# Swaps in an antibody Fv modelled against PilT

The target, the pilus retraction motor protein PilT from Pseudomonadota: MRILLDSHLLVWISEESPRLPKIVERLLEDGEHRFFFSAASLWELAIKSALGKSDYHVDVMQLYSELLDNEYEELPLSSRHAFALAGLPPIHKDPFDRMLIAQSISEGMLLLTSDETIARYNGTIKLAR

The starting antibody Fv: VH: QVQLLESGAVLARPGTSVKISCKASGFTLTDFAIHWVKQRPGQGLEWIGGNYFLSGTVMYDPKFQGRVTITADTSTSTVFMELSSLRSEDTAVYYCARDDGNGFAYWGQGTLVTVSS VL: DIQMTQSPSSLSASVGDRVTITCKASQDVLGFLSWYQQKPEKAPKSLIYYADDLWDGVPSRFSGSGSGTDYTLTISSLQPEDFATYYCLQDLIILVTFGGGTKVEIK

The predicted pose of the binder on its target:
Amino acid sequence: MRILLDSHLLVWISEESPRLPKIVERLLEDGEHRFFFSAASLWELAIKSALGKSDYHVDVMQLYSELLDNEYEELPLSSRHAFALAGLPPIHKDPFDRMLIAQSISEGMLLLTSDETIARYNGTIKLAR
Amino acid sequence: QVQLLESGAVLARPGTSVKISCKASGFTLTDFAIHWVKQRPGQGLEWIGGNYFLSGTVMYDPKFQGRVTITADTSTSTVFMELSSLRSEDTAVYYCARDDGNGFAYWGQGTLVTVSS
Amino acid sequence: DIQMTQSPSSLSASVGDRVTITCKASQDVLGFLSWYQQKPEKAPKSLIYYADDLWDGVPSRFSGSGSGTDYTLTISSLQPEDFATYYCLQDLIILVTFGGGTKVEIK
């Protein structure tokens, strides 16, 4: 299974946070799935870190390195993802979340998210809380 | 309090169509997906399809594709399921259910559809 | 399609018994498995989500376990109100599928 993780899940994985949902922990321990992180998530975290307004400090370069070292795969942004983004209903305002939704639909990936609003977009986006 | 109230029992003839309603109260309909589930007398539960309002996507089990149409009227907070070309095996109770992202937490009371010649 | 096979299809038990119901998926469902209780002529009621998490208000005698393709619902001490039919559900893949059900009857 190809699984795209949202930005909060990535941070919680890297911090070994107790906020990481049990269902995600089990999936990570299984070892039979391919986990992806979006370049859009790294971009979001870099912006929030540079502005100093995040509830958590993230060293984005360190996060990127750790994710690759643990066999997470990067999902780059493409023009196809941008085209799919334009087709999304304008209900959710966060551009980074909208990009994750567009990428998951375009690539046929399972998007795991802690955000209930994102999970309500369609049945290929799964809430993990 | 969250409620899903379905329309009343229907007696129909083979080859006709039926349209069942599911009225939502206690929540904003467009914040959730609404699914339809069939149960024949003495049988198990069978998923028919679901409406994901935020994306405008409707998904159907292939067994029902082409005979079922799921629609909604957001102004009345009501979801509809229309089943066409009715057959005797369509005699069943039809439930609507709200998908909370981690399961079907709230269910309608069920609508009995009886198809007899 | 993911096929869900429940066993047993029915069982007889007494109040106070430990009851175990199994659900087997034709492929890995990643823990996206839920359990429902249904009494005659009533809508199903949610018991468990994510394989082992109880919905609010569900008695602690109900528990779930399992991973991959194999999942279990356990009632540690059967009560009179627990005589019902139980269904598993997978919702990992777009085509949501129920198990065939397990009827728990009074002995």
């Amino acid at each position: 299974m190809r699984i795209l993780l949202d930005s909060h899940l990535l941070v919680w994985i890297s911090e070994e946070s107790p906020r990481l949902p049990k269902i995600v922990e089990r999936l990570l321990e299984d070892g039979e799935h391919r986990f992806f992180f979006s370049a859009a998530s790294l971009w979001e975290l870099a912006i929030k870190s540079a502005l100093g307004k995040s509830d958590y400090h993230v060293d984005v370069m360190q996060l990127y390195s750790e994710l690759l070292d643990n066999e997470y795969e990067e999902l780059p942004l493409s023009s196809r993802h941008a085209f799919a983004l334009a087709g999304l209903p304008p209900i959710h305002k966060d551009p980074f979340d909208r990009m994750l939704i567009a990428q998951s639909i375009s690539e046929g990936m399972l998007l795991l998210t802690s955000d209930e609003t994102i999970a309500r977009y369609n049945g290929t986006i799964k809430l993990a809380r | 309090q969250v409620q899903l109230l379905e329309s009343g029992a229907v007696l129909a003839r083979p080859g006709t169509s039926v349209k069942i309603s599911c009225k939502a109260s206690g929540f904003t309909l467009t914040d959730f997906a609404i699914h339809w589930v069939k149960q024949r007398p003495g049988q198990g539960l069978e998923w028919i399809g679901g409406n994901y309002f935020l994306s405008g996507t409707v998904m159907y089990d292939p067994k029902f594709q082409g005979r079922v149409t799921i629609t909604a009227d957001t102004s009345t907070s009501t979801v509809f399921m229309e089943l066409s070309s009715l057959r005797s095996e369509d005699t069943a109770v039809y439930y609507c259910a709200r998908d909370d992202g981690n399961g079907f937490a709230y269910w309608g009371q069920g609508t009995l559809v009886t198809v007899s010649s | 399609d993911i096929q869900m096979t429940q066993s047993p299809s029915s069982l007889s038990a007494s109040v106070g018994d430990r009851v175990t119901i199994t659900c087997k998926a034709s492929q890995d469902v990643l823990g996206f498995l839920s359990w429902y209780q249904q009494k005659p002529e009533k809508a199903p009621k949610s018991l468990i989500y994510y394989a082992d998490d109880l919905w609010d208000g569900v008695p602690s005698r109900f528990s779930g376990s399992g991973s991959g393709t194999d999942y279990t619902l356990t009632i540690s001490s059967l009560q009179p109100e627990d005589f019902a039919t139980y269904y598993c559900l997978q919702d990992l893949i777009i085509l949501v599928t129920f198990g065939g059900g397990t009827k728990v009857e009074i002995k």

Binder residues are marked HC (heavy chain) or LC (light chain), and unmarked residues belong to the target. Numbering runs sequentially along each chain rather than following an antibody scheme. All structures and binding effects described here were computed, not measured.

The site combined helices, strands and loops. At the start, the LC covered a largely hydrophobic patch formed by Met1, Ile23, Leu27, Leu110 and Leu112, with the basic Lys22, Arg26 and Lys126 at its edges. The HC lay against Ile91 and the stretch from Arg120 to Gly123.

## Trial 1: proline in place of HC Ser55

Proline in place of HC Ser55, in CDR-H2, was predicted to disfavor binding. The serine had packed against Tyr121 and hydrogen-bonded to its backbone. Proline cannot donate a hydrogen bond and restricts the loop's shape, and either could explain the loss. The variant could not be placed reliably on the target.

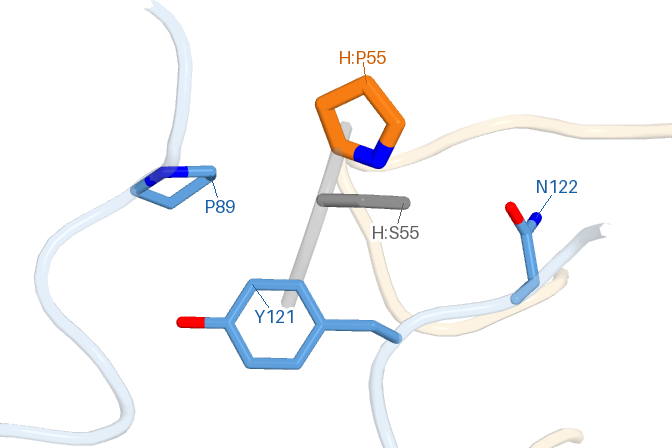
Proline in place of HC Ser55 near Pro89, Tyr121 and Asn122, with the old side chain gray, the new one orange and target residues blue. Each close-up shows one of several predicted models, with close polar atoms joined by dashes; some don't hold up in repeat predictions, and the text doesn't count them.

## Trial 2: asparagine in place of HC Asp31, tryptophan in place of LC Tyr50

The complex bearing asparagine at HC 31 and tryptophan at LC 50 was likely looser than that of the best design so far. HC Asp31 had hydrogen-bonded through its backbone to Arg120. LC Tyr50 had touched Ile23 and Ala128, with hydrogen bonds to Arg26 and the Leu127 backbone. The new arrangement was uncertain, and this trial could not separate lost charge from added bulk.

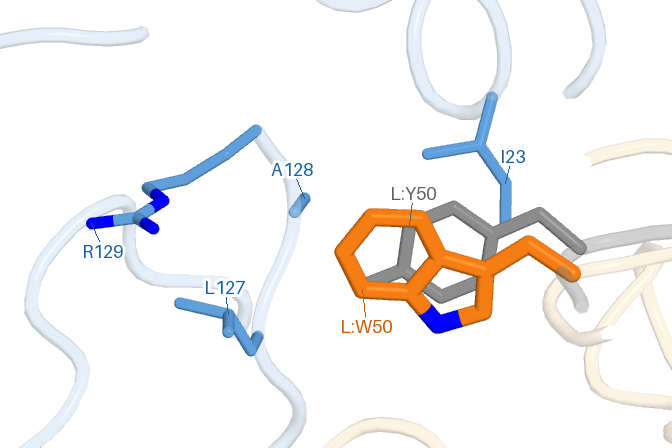
Tryptophan in place of LC Tyr50, with Ile23, Leu127, Ala128 and Arg129.

## Trial 3: isoleucine in place of LC Leu30, arginine in place of LC Ile94

Together, isoleucine at LC 30 and arginine at LC 94 were predicted to be detrimental to binding. LC Leu30 had nestled against Met1, Leu27 and His33, whereas LC Ile94 had no consistent partner. Isoleucine branches closer to the backbone and may have fitted less well, or arginine may have been unwelcome at a site already rich in positive charge. No dependable model was available to decide between these.

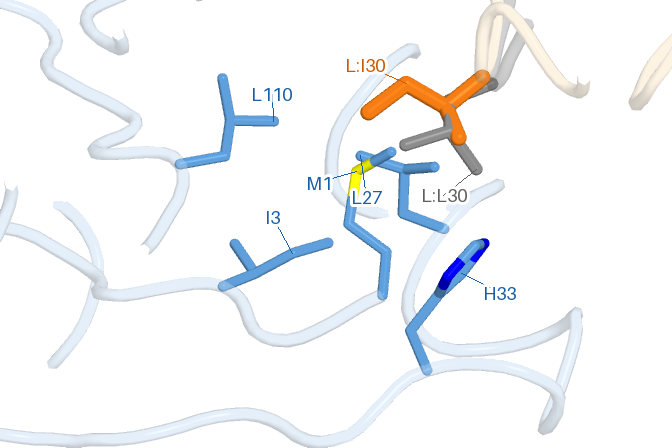
Isoleucine in place of LC Leu30, with Met1, Ile3, Leu27, His33 and Leu110.

## Trial 4: tryptophan in place of LC Tyr50

On its own, tryptophan in place of LC Tyr50 pushed predicted binding downward. This CDR-L2 swap was therefore sufficient for a loss without the HC change of trial 2. Its contacts were unresolved, but tryptophan is larger and lacks the hydroxyl that probably bonded to the Leu127 backbone.

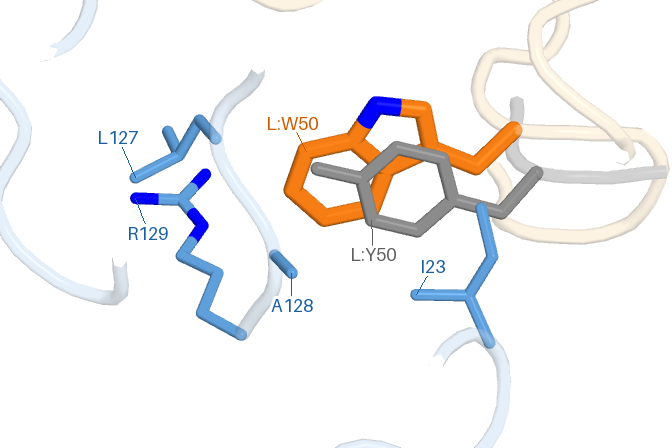
Tryptophan in place of LC Tyr50 beside Ile23 and Leu127 to Arg129.

## Trial 5: glutamate in place of HC Tyr52, tyrosine in place of LC Phe32

With glutamate at HC 52 and tyrosine at LC 32, computed affinity was lower than for the best design so far. HC Tyr52 had lain against Asn122 and Gly123, and LC Phe32 against Ile23, Leu112 and Lys126. The binding geometry became unclear. Glutamate removed a flat packing surface, while tyrosine brought a hydroxyl into mostly nonpolar surroundings, so either may have been costly.

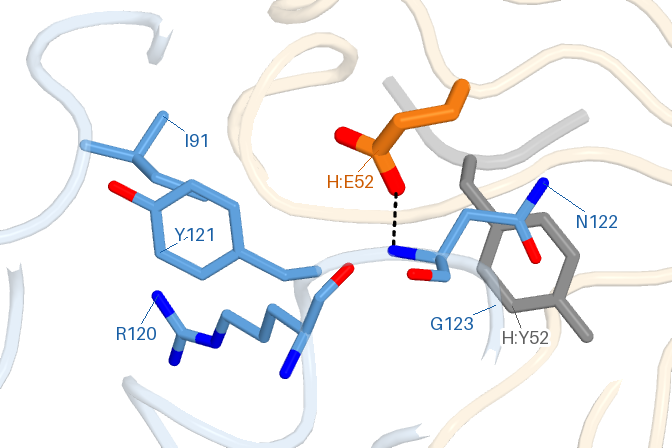
Glutamate in place of HC Tyr52, with Ile91 and Arg120 to Gly123.

## Trial 6: phenylalanine in place of HC Ser55 and LC Leu30

Per the model, binding moved downward with phenylalanine at both HC 55 and LC 30. One ring replaced the serine bonded to Tyr121, and the other replaced the leucine beside Met1, Leu27 and His33. Crowding at either spot, or loss of the hydrogen bond, was plausible, although no trustworthy structure emerged.

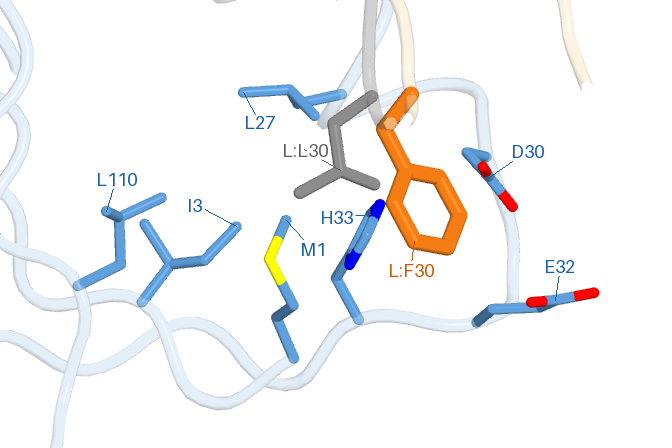
Phenylalanine in place of LC Leu30, with Met1, Ile3, Leu27, His33 and Leu110 among the surrounding residues.

## Trial 7: asparagine in place of HC Asp31, glutamate in place of LC Asp91

Asparagine at HC 31 combined with glutamate at LC 91 disfavored binding in the prediction. The two aspartates had made backbone hydrogen bonds to Arg120 and Lys126, respectively. Such bonds could in principle survive either swap, so the old contacts did not explain the result, and the new ones could not be established.

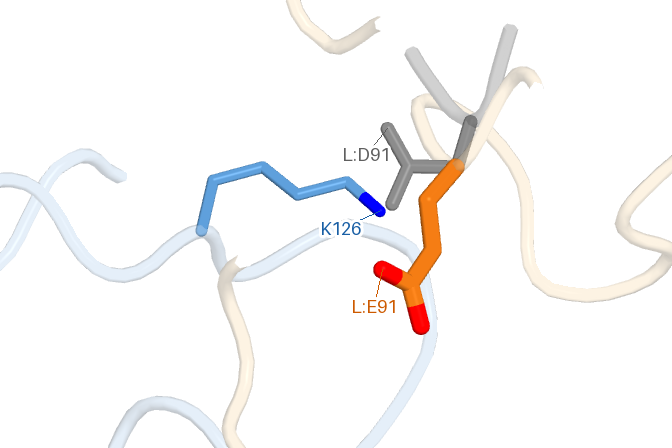
Glutamate in place of LC Asp91, with Lys126.

## Trial 8: isoleucine in place of HC Leu54

The complex bearing isoleucine in place of HC Leu54 was likely tighter than that of the best design so far. Leucine had packed against Ile91 and Arg120. Isoleucine kept these partners and also reached Thr117 and Tyr121, while LC Asp91 gained a salt bridge to Lys126. Its different branching may have seated CDR-H2 more snugly in this background. The swap was carried forward.

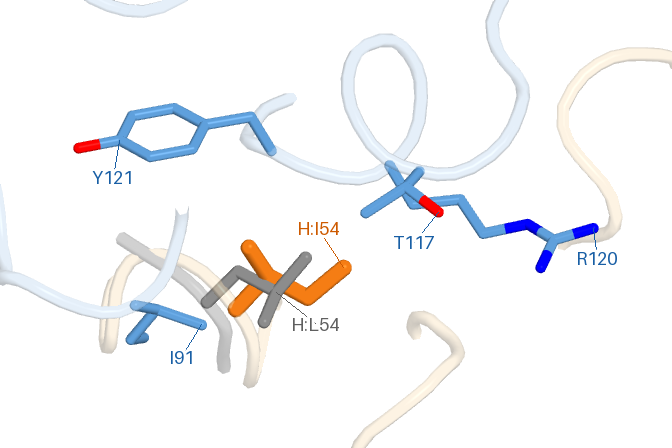
Isoleucine in place of HC Leu54, with Ile91, Thr117, Arg120 and Tyr121.

## Trial 9: leucine in place of HC Ile54, glutamate in place of LC Asp53

Leucine at HC 54 together with glutamate at LC 53 was predicted to be detrimental to binding. The first swap reversed the gain of trial 8, and the second lengthened the acid that had paired with Lys22. The reversal might have accounted for the loss by itself, and with the complex poorly defined, the effect of the glutamate remained unknown.

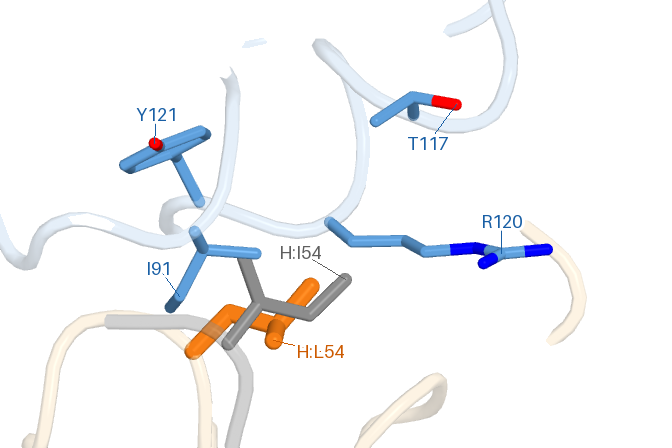
Leucine in place of HC Ile54, with Ile91, Thr117, Arg120 and Tyr121.

## Trial 10: tryptophan in place of LC Tyr50

In the design carrying HC Ile54, tryptophan in place of LC Tyr50 pushed modelled binding downward. Here the tyrosine had touched Ile23 and formed hydrogen bonds with Arg26 and Leu127. Tryptophan again gave no settled placement, which suggested that aromatic character alone was not enough at this position.

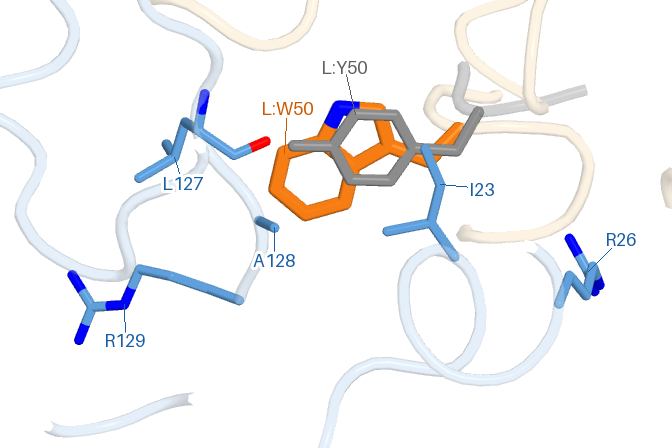
Tryptophan in place of LC Tyr50, with Ile23, Arg26 and Leu127 to Arg129.

## Trial 11: leucine in place of LC Asp28, methionine in place of LC Gly31

With leucine at LC 28 and methionine at LC 31, predicted affinity was far lower than for the best design so far. LC Asp28 had sat near the like-charged Asp30, and LC Gly31 had only grazed Ile23. Removing a repulsion and adding a nonpolar side chain might have been expected to help, so these contacts did not account for the drop. How the altered CDR-L1 met the target was unresolved.

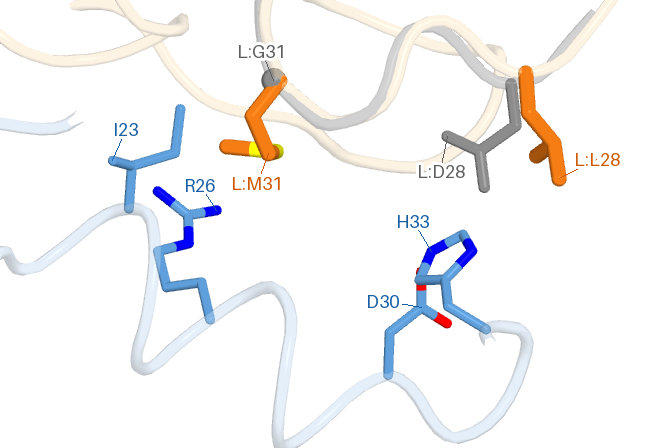
Leucine in place of LC Asp28 and methionine in place of LC Gly31, with Ile23, Arg26, Asp30 and His33.

## Trial 12: asparagine in place of HC Tyr52 and HC Ser55

Per the model, binding moved sharply downward with asparagine at both HC 52 and HC 55. The tyrosine had covered Tyr121 to Gly123, and the serine had bonded to the Tyr121 backbone. Although no reliable complex was obtained, the amides probably could not reproduce the broad ring surface, the short reach of the hydroxyl, or both.

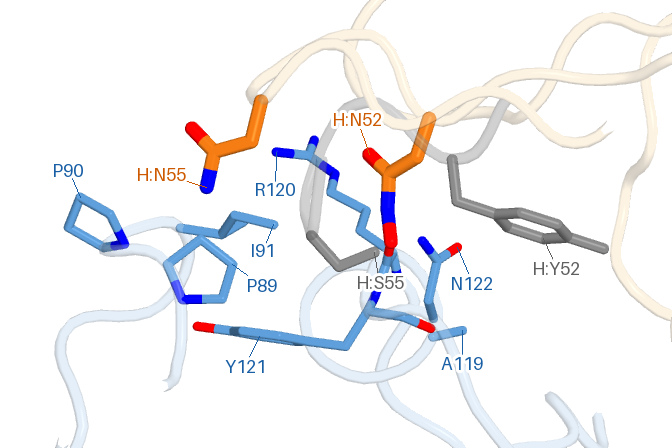
Asparagine in place of HC Tyr52 and HC Ser55, with Pro89 to Ile91 and Ala119 to Asn122.

## Trial 13: glutamate in place of HC Asn102, aspartate in place of LC Ile94

Glutamate at HC 102 with aspartate at LC 94 was predicted to favor binding. In CDR-H3, a hydrogen bond from HC Asn102 to Arg129 gave way to a salt bridge. LC Asp94 lightly touched Gly123, where the isoleucine had made no steady contact. Elsewhere, LC Tyr50 regained Ala128, while HC Phe32 lost Arg120 and HC Tyr52 lost Tyr121.

Added negative charge plausibly suited this basic site, though neither swap was tested alone. Both were carried forward.

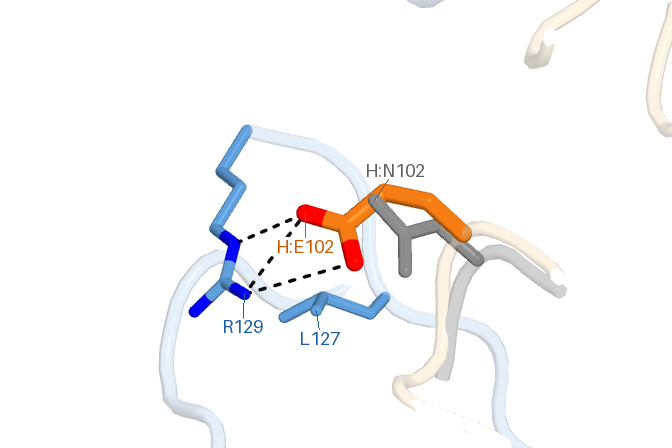
Glutamate in place of HC Asn102, with Leu127 and Arg129.

## Trial 14: tyrosine in place of HC Phe32, leucine in place of LC Gly31

The complex bearing tyrosine at HC 32 and leucine at LC 31 was likely tighter than that of the best design so far. HC Tyr32 restored the packing against Arg120 that phenylalanine had lost. Where glycine had just brushed Ile23, LC Leu31 lay against Ile23, Arg26 and Leu27. The backbone of framework residue LC Gly66 gained a hydrogen bond to Arg26, while LC Tyr50 lost its contacts with Arg26 and Ala128.

Fuller packing by either chain could explain the gain, and both swaps were kept. Methionine at LC 31 had been part of a large loss in trial 11, but with a different partner swap, so bulk there could not be judged in general.

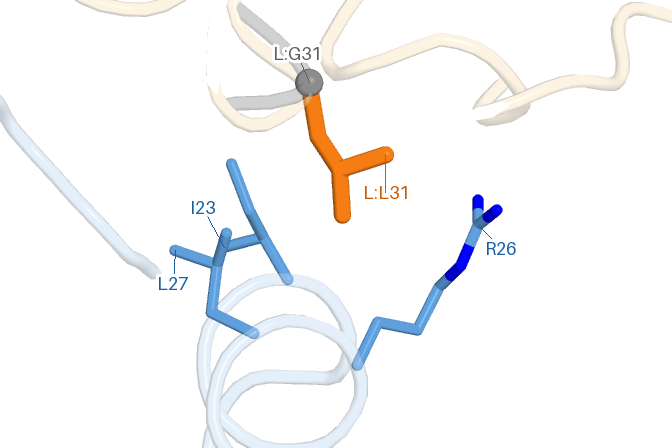
Leucine in place of LC Gly31, with Ile23, Arg26 and Leu27.

## Trial 15: valine in place of LC Leu31, leucine in place of LC Ala51

Valine at LC 31 with leucine at LC 51 was predicted to be highly detrimental to binding. LC Leu31 had spanned Ile23, Arg26 and Leu27, and LC Ala51 had only skimmed Arg26. Valine may have been too short for that helix surface, or the new leucine may have crowded Arg26. The modelled placement was too uncertain to tell.

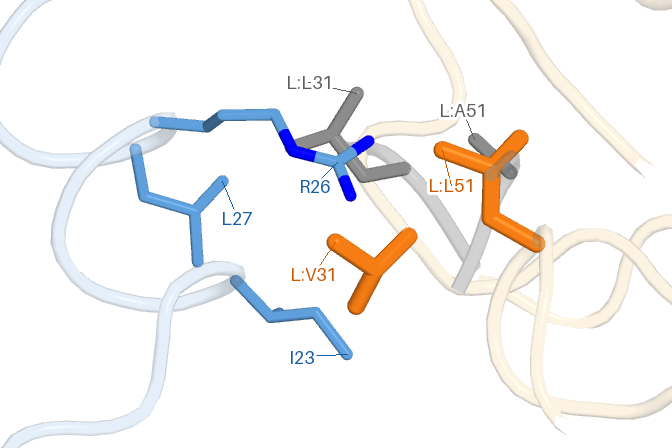
Valine in place of LC Leu31 and leucine in place of LC Ala51, with Ile23, Arg26 and Leu27.

## Trial 16: glutamate in place of HC Asp31, leucine in place of HC Ile54

Glutamate at HC 31 and leucine at HC 54 left predicted binding essentially where it was. Glutamate preserved the charge and the backbone hydrogen bond to Arg120, and HC Glu102 added packing against Arg129. Leucine touched Ile91 and Arg120, which by now were also isoleucine's only packing partners. The earlier advantage of isoleucine may thus have depended on the background, or been offset by the glutamate. Neither swap was kept.

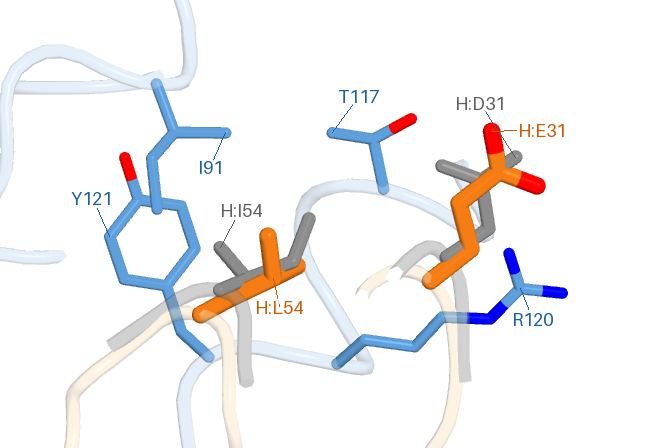
Leucine in place of HC Ile54 and glutamate in place of HC Asp31, with Ile91, Thr117, Arg120 and Tyr121.

## Trial 17: glutamate in place of LC Asp52, glycine in place of LC Asp91

With glutamate at LC 52 and glycine at LC 91, computed affinity was lower than for the best design so far. LC Asp52 had bridged Lys22 and Arg26, whereas glutamate paired with and packed against Arg26 alone. Glycine kept the backbone hydrogen bond to Lys126 but gave up the salt bridge, and LC Leu30 lost contact with Ile3. Weaker charge pairing was a likely cause, though the share of each swap was unknown.

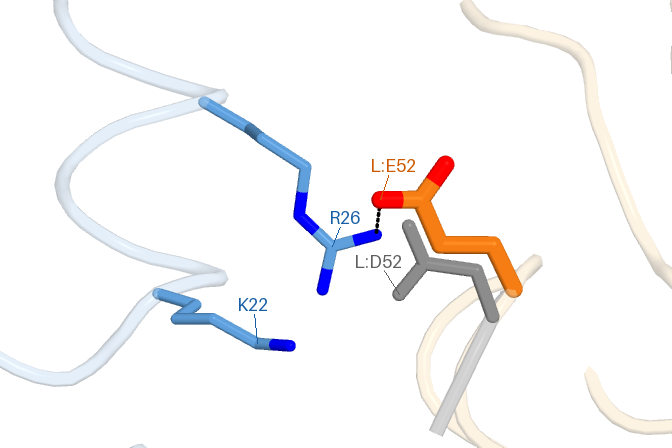
Glutamate in place of LC Asp52, with Lys22 and Arg26.

## The final design

The best design overall came from trial 14: VH: QVQLLESGAVLARPGTSVKISCKASGFTLTDYAIHWVKQRPGQGLEWIGGNYFISGTVMYDPKFQGRVTITADTSTSTVFMELSSLRSEDTAVYYCARDDGEGFAYWGQGTLVTVSS VL: DIQMTQSPSSLSASVGDRVTITCKASQDVLLFLSWYQQKPEKAPKSLIYYADDLWDGVPSRFSGSGSGTDYTLTISSLQPEDFATYYCLQDLIDLVTFGGGTKVEIK

It differed from the start by HC Tyr32, HC Ile54, HC Glu102, LC Leu31 and LC Asp94. It was predicted to bind far better than the starting Fv, with moderate confidence in the modelled interface.

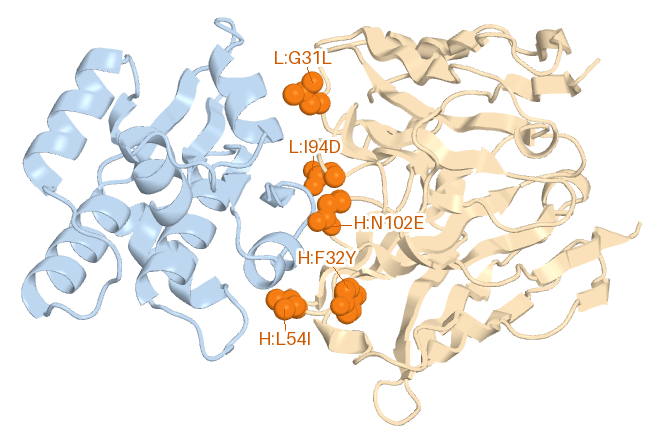
The whole final complex, with the target pale blue, the binder pale orange and side chains that differ from the start as orange spheres.

## What the predictions favored at this site

The predictions favored a hydrophobic LC center bordered by acids. Leucines at LC 30, 31 and 92 and phenylalanine at LC 32 covered the patch around Met1, Ile23, Leu27, Leu110 and Leu112. Aspartates at LC 52, 53 and 91 met Lys22, Arg26 and Lys126, while glutamate at HC 102 met Arg129. LC Asp94 joined Gly123 through a backbone hydrogen bond.

On the HC, the favored design had tyrosines at 32 and 52 against Arg120 and the Asn122–Gly123 loop, a branched aliphatic residue at 54 against Ile91, and serine at 55 bonded to Tyr121. At LC 50, tyrosine was preferred, with its hydrogen bond to the Leu127 backbone.

The clearest swaps to avoid were tryptophan at LC 50 and proline at HC 55, each predicted to weaken binding on its own. Replacing LC Leu30 or HC Tyr52, enlarging LC Ala51, and lengthening or removing the LC aspartates also accompanied predicted losses, but only in paired swaps, so those cautions were less certain.